Side-chain swaps in a minibinder against a TonB C-terminal domain-containing protein

Target, a Sphingomonadales TonB C-terminal domain-containing protein, or possibly one domain of it: MADTRRWRGVLTAMAATPLLAGCVSGGGTGPDTASVTGTRIAAPDPGWRTLLDGAASQVRRCYRGPRVGHAGRQIITRLRVMVTPDGLIDGRPVVIAQDGITPLNRLYAERMADAAIQSVLRCAPLSVPPGFAGSGPIEFDLTFAPLASA

Starting binder, 80 residues: MDRNRRLFREFLDALAAEVRESPKPIEAEFHPKDPDVLVIRYRGGVLILKQRDPDGDFYAPTADGDRRPPDEVVDLLLRL

Structure prediction before any mutation:
């Protein structure tokens, strides 16, 4: 009876990882964090890379994942996002793909997608580099991979 | 049927299938009077999975009365 409860107390000493990661949002330490990666169809130049990395980093800080176990953390969500030059979200982010859905985690698929969408909306306005306007619509993808430490 | 109830039943069916194929000494049986309740028996205990939350959340009661997300139950079963 008592032996099963000690599982939760193991390895708590490594939880104090710094909040500010580098340019790649990853190495999360909490149960409801995610890695967020920005991409676009065309090969990014330095200006686009700055926008994508900044947006991904910003959105990651607003991400609040649902409470899920190992199976639920396998769900990867990709959003298509359109922003104005001021960084406001233009319309609603669109779920263009979800990967890793299995019969044991399908009940969480919509909640994982909603969490990703809400993180974008909650973090708006997103950082757009000055002078980025004039190249057409600012459209890119954000990929959310929930992080598991246990 | 409520969408959350249907999703939860699909999860229970999948979990029951996984348990029945497991080499571990665990057994899964749907409750004889409630097909939306799955009972999992293992050495030293029993887990009862049912949907009770009006918001569609799921839980398995523990000996200390806590609620658990359904896939945390999977994690616990993997460690038995």
């Amino acid at each position: 009876m008592a032996d099963t409860r000690r599982w939760r107390g193991v390895l708590t000493a490594m939880a104090a990882t710094p909040l500010l990661a580098g340019c790649v949002s990853g190495g999360g330490t909490g149960p409801d964090t995610a890695s967020v990666t920005g991409t676009r169809i065309a090969a990014p130049d330095p200006g686009w890379r700055t926008l994508l990395d900044g947006a991904a980093s910003q959105v990651r800080r607003c991400y609040r994942g649902p409470r899920v176990g190992h199976a639920g953390r396998q769900i990867i969500t990709r959003l298509r996002v359109m922003v104005t030059p001021d960084g406001l979200i233009d319309g609603r982010p669109v779920v263009i793909a979800q990967d890793g859905i299995t019969p044991l985690n399908r009940l969480y698929a919509e909640r994982m997608a909603d969490a990703a969408i809400q993180s974008v909306l909650r973090c708006a306005p997103l950082s757009v580099p000055p002078g980025f306007a004039g190249s057409g619509p600012i459209e890119f993808d954000l990929t959310f991979a929930p992080l598991a430490s246990a | 049927m409520d969408r959350n109830r249907r999703l939860f039943r699909e999860f229970l069916d999948a979990l029951a299938a996984e348990v029945r194929e497991s080499p571990k000494p665990i057994e899964a049986e749907f409750h004889p009077k409630d097909p939306d309740v799955l009972v999992i028996r293992y050495r030293g205990g029993v887990l009862i999975l049912k949907q009770r939350d009006p918001d569609g959340d799921f839980y398995a009661p523990t000996a200390d009365g806590d609620r658990r997300p359904p896939d945390e139950v999977v994690d616990l079963l993997l460690r038995l």

The site spans two stretches of the target, roughly R67 to G72 and T102 to R111, each part loop and part helix. In the starting model, the binder's first helix lies against target P103, L104 and L107, while its second helix meets target V68, G69 and Y108. All structures and effects described here come from computation, and none has been measured experimentally. Each trial makes one or more swaps in the parent, meaning the best design so far.

1. R3E reverses the charge of a first-helix arginine that forms a salt bridge with target E110. The variant underperforms in silico, and its placement on the target is uncertain. Losing the bridge is a likely cause, and the two glutamates may also repel.

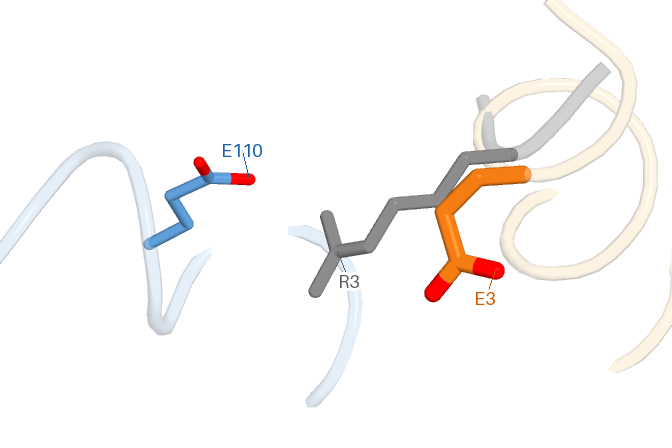
R3E near target E110, overlaid on the parent's pose, with the old side chain gray, the new one orange and target residues blue. Only one of the repeated predictions is pictured each time, with dashes for its possible hydrogen bonds; the text goes by what most predictions agree on, which may be fewer bonds.

2. E10F puts an aromatic ring in the first helix, where glutamate pairs with target R106. The predicted loss is large, and no reliable pose emerges. Phenylalanine cannot balance the arginine's charge, which suggests that the ion pair matters.

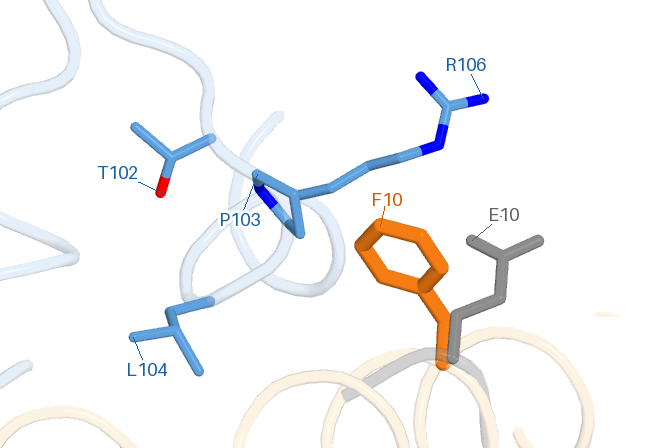
E10F overlaid on the parent's pose, with target T102, P103, L104 and R106.

3. R3M gives the binder an uncharged, flexible side chain in place of its bridge to target E110. The predicted effect is negative, with no dependable model of the complex. Since both acidic and neutral replacements cost something, the missing positive charge is the simplest explanation.

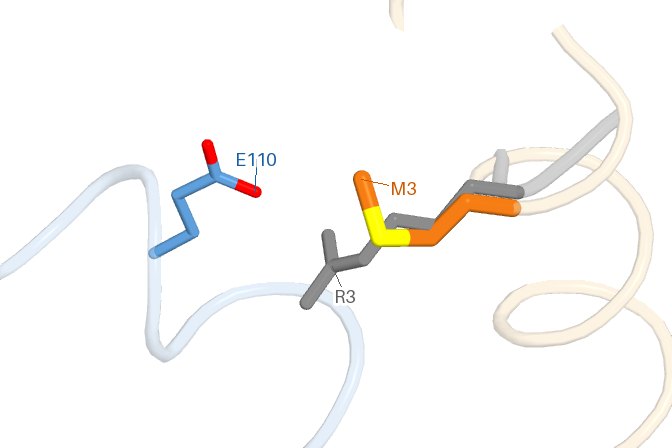
R3M beside target E110.

4. P70E replaces a second-helix proline that rests against target L107. The result is a predicted loss, and the binder cannot be placed with confidence. A carboxylate is probably a poor neighbor for leucine, and proline's rigidity may also help shape this end of the helix.

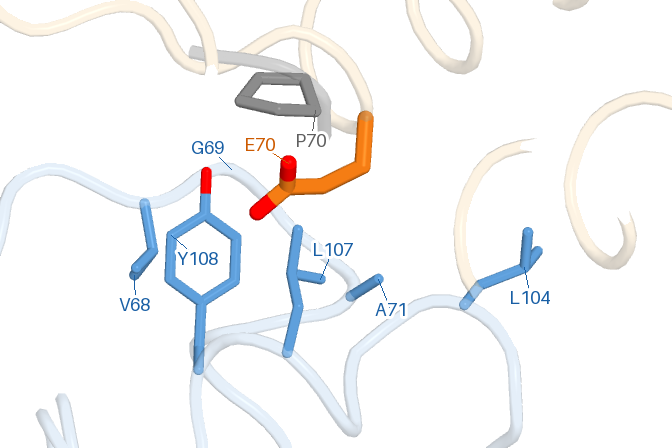
P70E on the parent's pose, with target residues including L104, L107 and Y108.

5. A14L enlarges a small first-helix residue in contact with target P103. It underperforms by a wide margin in silico, leaving the pose unresolved. The helix may sit too close to the target loop to make room for leucine.

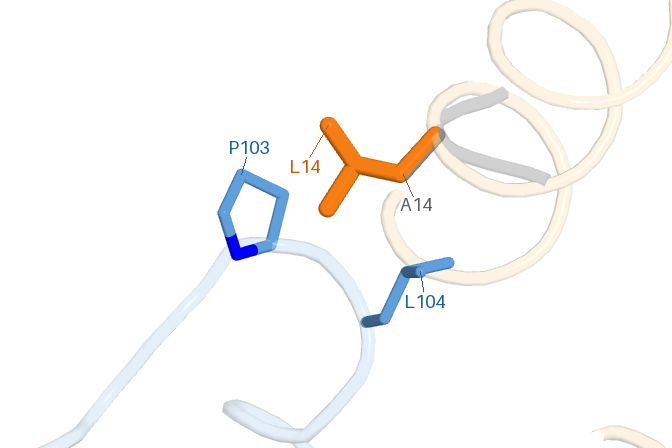
A14L on the parent's pose, beside target P103 and L104.

6. D75L makes a second-helix position hydrophobic where aspartate only grazes target G69 and H70. The predicted effect is negative. No trustworthy pose is available to explain it, though a polar group may suit this edge of the interface better.

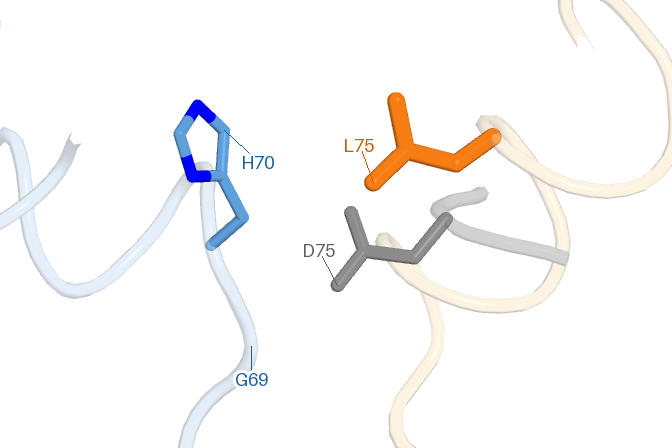
D75L with target G69 and H70.

7. R68E reverses a charge on the binder's fifth strand, at a residue with no consistent target contact. A large predicted loss follows, and the binding mode is uncertain. Direct contacts do not account for this result.

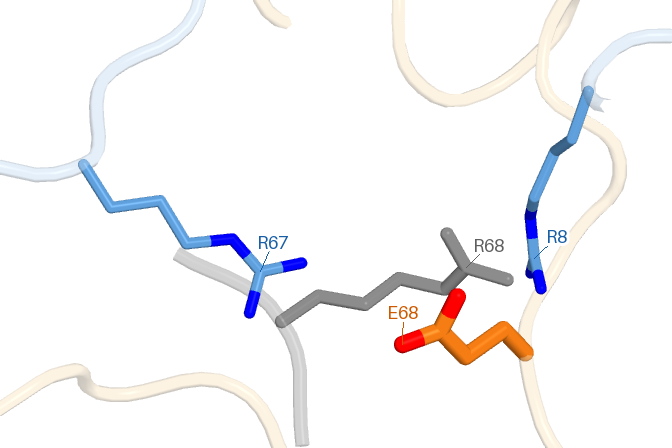
R68E overlaid on the parent's pose, with target R8 and R67.

8. L15Y exchanges a first-helix leucine, nestled against target L104, for tyrosine. The predicted effect is strongly negative, and no convincing complex forms in the model. The bulkier ring and its hydroxyl may fit poorly where two leucines met.

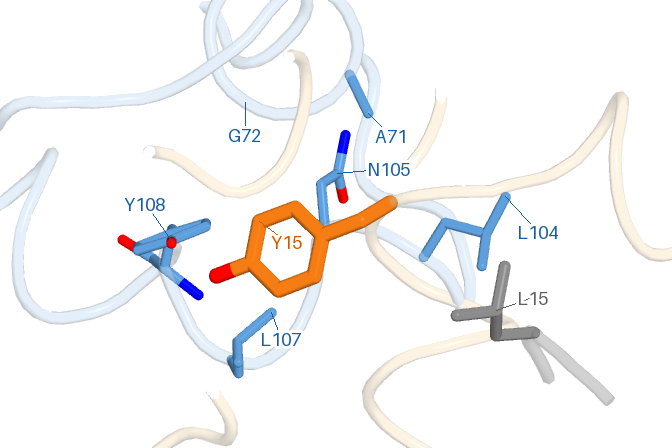
L15Y on the parent's pose, with target residues including L104, N105 and Y108.

9. L7I/L78Y changes two binder leucines: L7 in the first helix touches target L107, while L78 in the second has no lasting target contact. The pair underperforms in silico and yields no clear pose. Neither swap is tested alone, so the cost cannot be assigned.

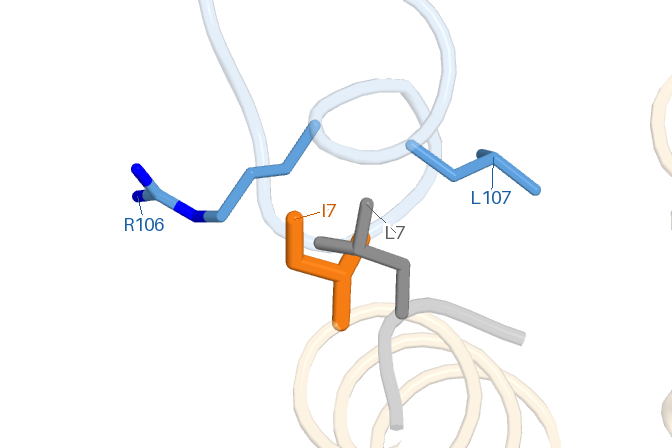
The L7I swap with target R106 and L107.

10. R68Q places a neutral amide at the binder's strand position that lacks a regular target partner. The predicted loss is large, again without a settled pose. Glutamine and glutamate both fare badly, so arginine may support the binder's fold or overall charge, although the contacts cannot establish this.

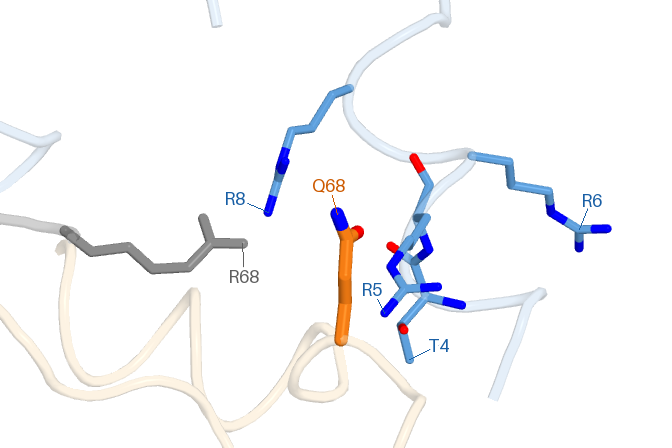
R68Q overlaid on the parent's pose, with target T4, R5, R6 and R8.

11. L7I/D71F alters the binder leucine touching target L107 and a second-helix aspartate. That aspartate lies against target V68, G69 and Y108, and hydrogen-bonds to Y108 and the backbone of G69 and G72. The pair outperforms the starting design in silico and becomes the parent. In a shifted pose, binder I7 still meets target L107, while F71 lies across target R67, V68, G69 and Y108, hydrogen-bonding to Y108 through its own backbone. Binder D57 loses its salt bridge to target R111. Broad aromatic packing may outweigh the polar contacts given up, but the credit belongs to the two swaps together.

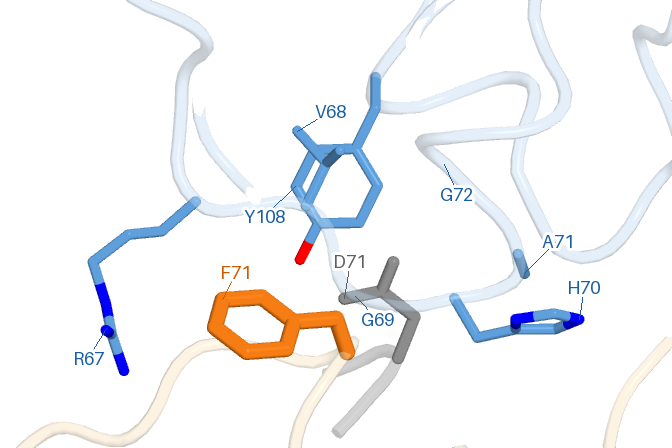
The D71F swap with target R67 through G72 and Y108.

12. E72D shortens a second-helix glutamate that forms a salt bridge with target R67. The outcome is a predicted loss. The pose moves, and binder D72 keeps no stable contact with the target. The charge is unchanged, so reach is probably what the aspartate lacks.

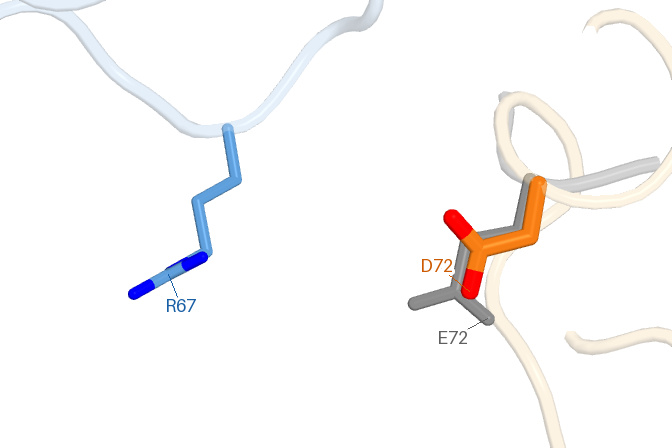
E72D beside target R67.

13. P70E/F71D removes the binder proline touching target L107 and the ring covering target R67, V68, G69 and Y108. This variant underperforms severely in silico, with no reliable placement. Adjacent new acids probably suit these packing positions poorly. P70E is unfavorable alone in trial 4, so the loss cannot be pinned entirely on removing the ring.

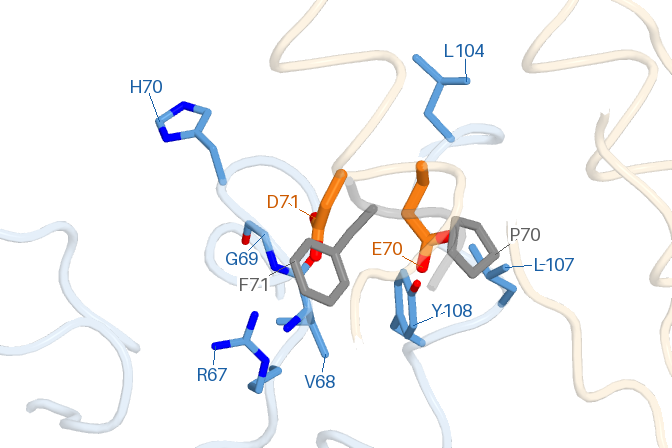
P70E/F71D on the parent's pose, with target residues including R67, V68, L107 and Y108.

14. P61E replaces a proline in the binder's fourth strand that has no persistent target contact. The predicted effect is positive, and the swap is carried forward. E61 finds no steady partner either, but the pose shifts: binder E10 now packs against target P103 and R106, while binder R3 loses its bridge to target E110. The benefit appears indirect, perhaps because removing proline relaxes the strand and changes how the binder sits.

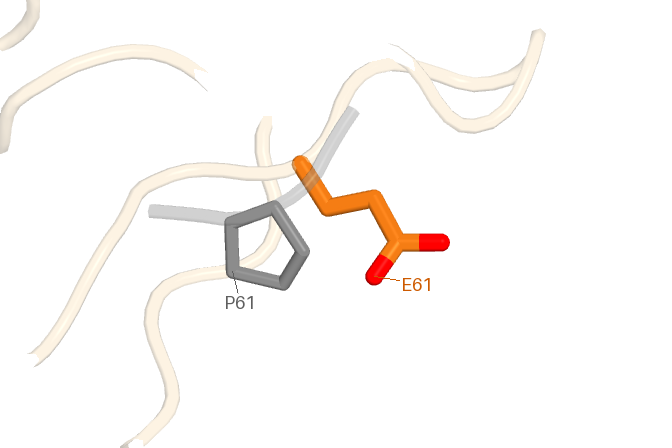
P61E with the earlier binder overlaid on the new pose and no target residue near enough to draw.

15. F58P puts proline into a binder loop where phenylalanine leans on target L107. It brings a predicted gain and becomes the parent. P58 only brushes L107, so the contacts do not explain the improvement. Proline may hold the loop in a useful shape.

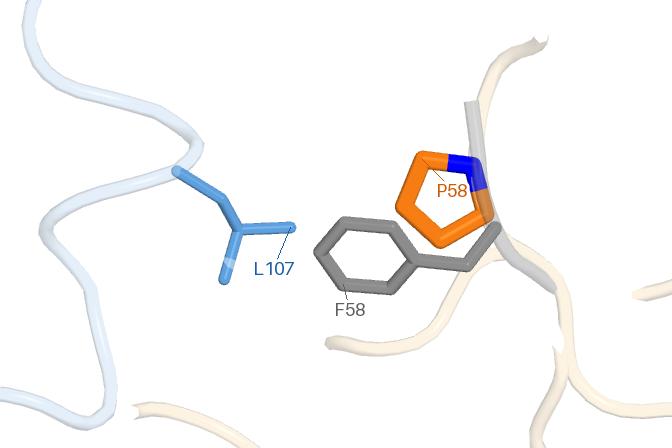
F58P near target L107.

16. F11I/F71I trades two binder rings for branched aliphatic side chains. F11, in the first helix, contacts target L104 and L107, and F71 covers target R67, V68, G69 and Y108. The predicted loss is large, and the pose becomes uncertain. Isoleucine may cover too little surface at one or both positions, but this trial cannot separate them.

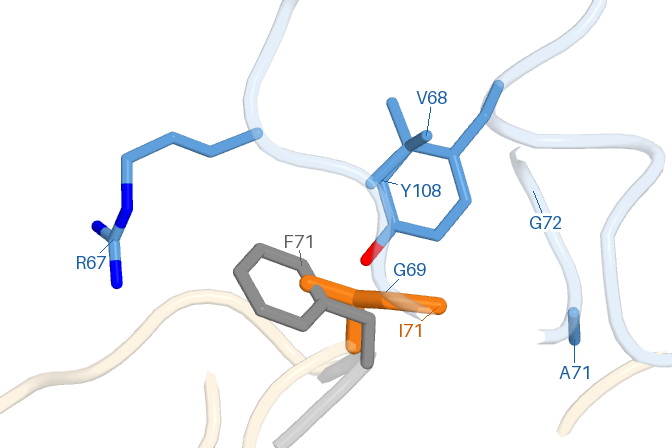
The F71I swap on the parent's pose, with target residues including R67, V68, G69 and Y108.

17. F11H substitutes a smaller, more polar ring for the binder phenylalanine against target L104 and L107. In silico, it greatly underperforms the parent. H11 still touches both leucines and adds a hydrogen bond to the L104 backbone, but binder E10 no longer packs against target P103, and binder E72 loses its bridge to target R67. The leucine patch seems to prefer a large nonpolar ring, and a new hydrogen bond does not make up the difference.

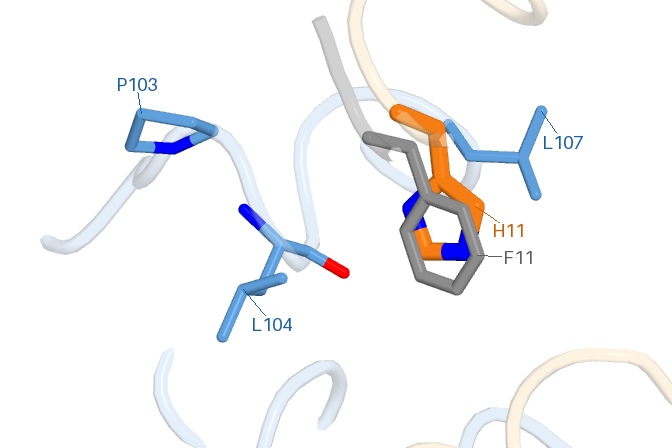
F11H with target P103, L104 and L107.

The best design overall comes from trial 15. It carries L7I/F58P/P61E/D71F, far outperforms the start in silico, and has a confidently predicted interface.

Final sequence: MDRNRRIFREFLDALAAEVRESPKPIEAEFHPKDPDVLVIRYRGGVLILKQRDPDGDPYAETADGDRRPPFEVVDLLLRL

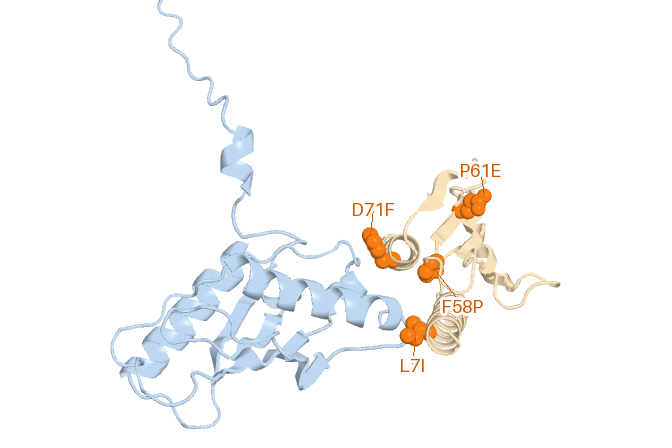
The whole final complex, with the target pale blue, the binder pale orange and side chains that differ from the start as orange spheres.

Against this target, the predictions favor nonpolar packing on two patches, flanked by salt bridges. On the first helix, binder I7, F11 and A14 cover the patch formed by target P103, L104 and L107, with binder E18 also touching L104. Position 11 does best with phenylalanine and position 14 with a small side chain, while binder E10 supplies the acid for target R106.

On the second helix, the favored design lays the aromatic ring of F71 across target R67, V68, G69 and Y108, and uses the full length of glutamate at position 72 to reach target R67. Binder V74 adds packing against target L104. At target H70, binder D75 hydrogen-bonds to the backbone and binder L78 provides nonpolar contact. Outside the main interface, the predictions prefer proline at binder position 58, glutamate at 61 and arginine at 68.

The predictions argue against extra bulk at binder positions 14 and 15, a polar ring at 11, an acid at 70, a shorter acid at 72, and hydrophobic replacements for E10 or D75. Replacing binder R3 is also unfavorable in the starting design, although its salt bridge is absent from the final model.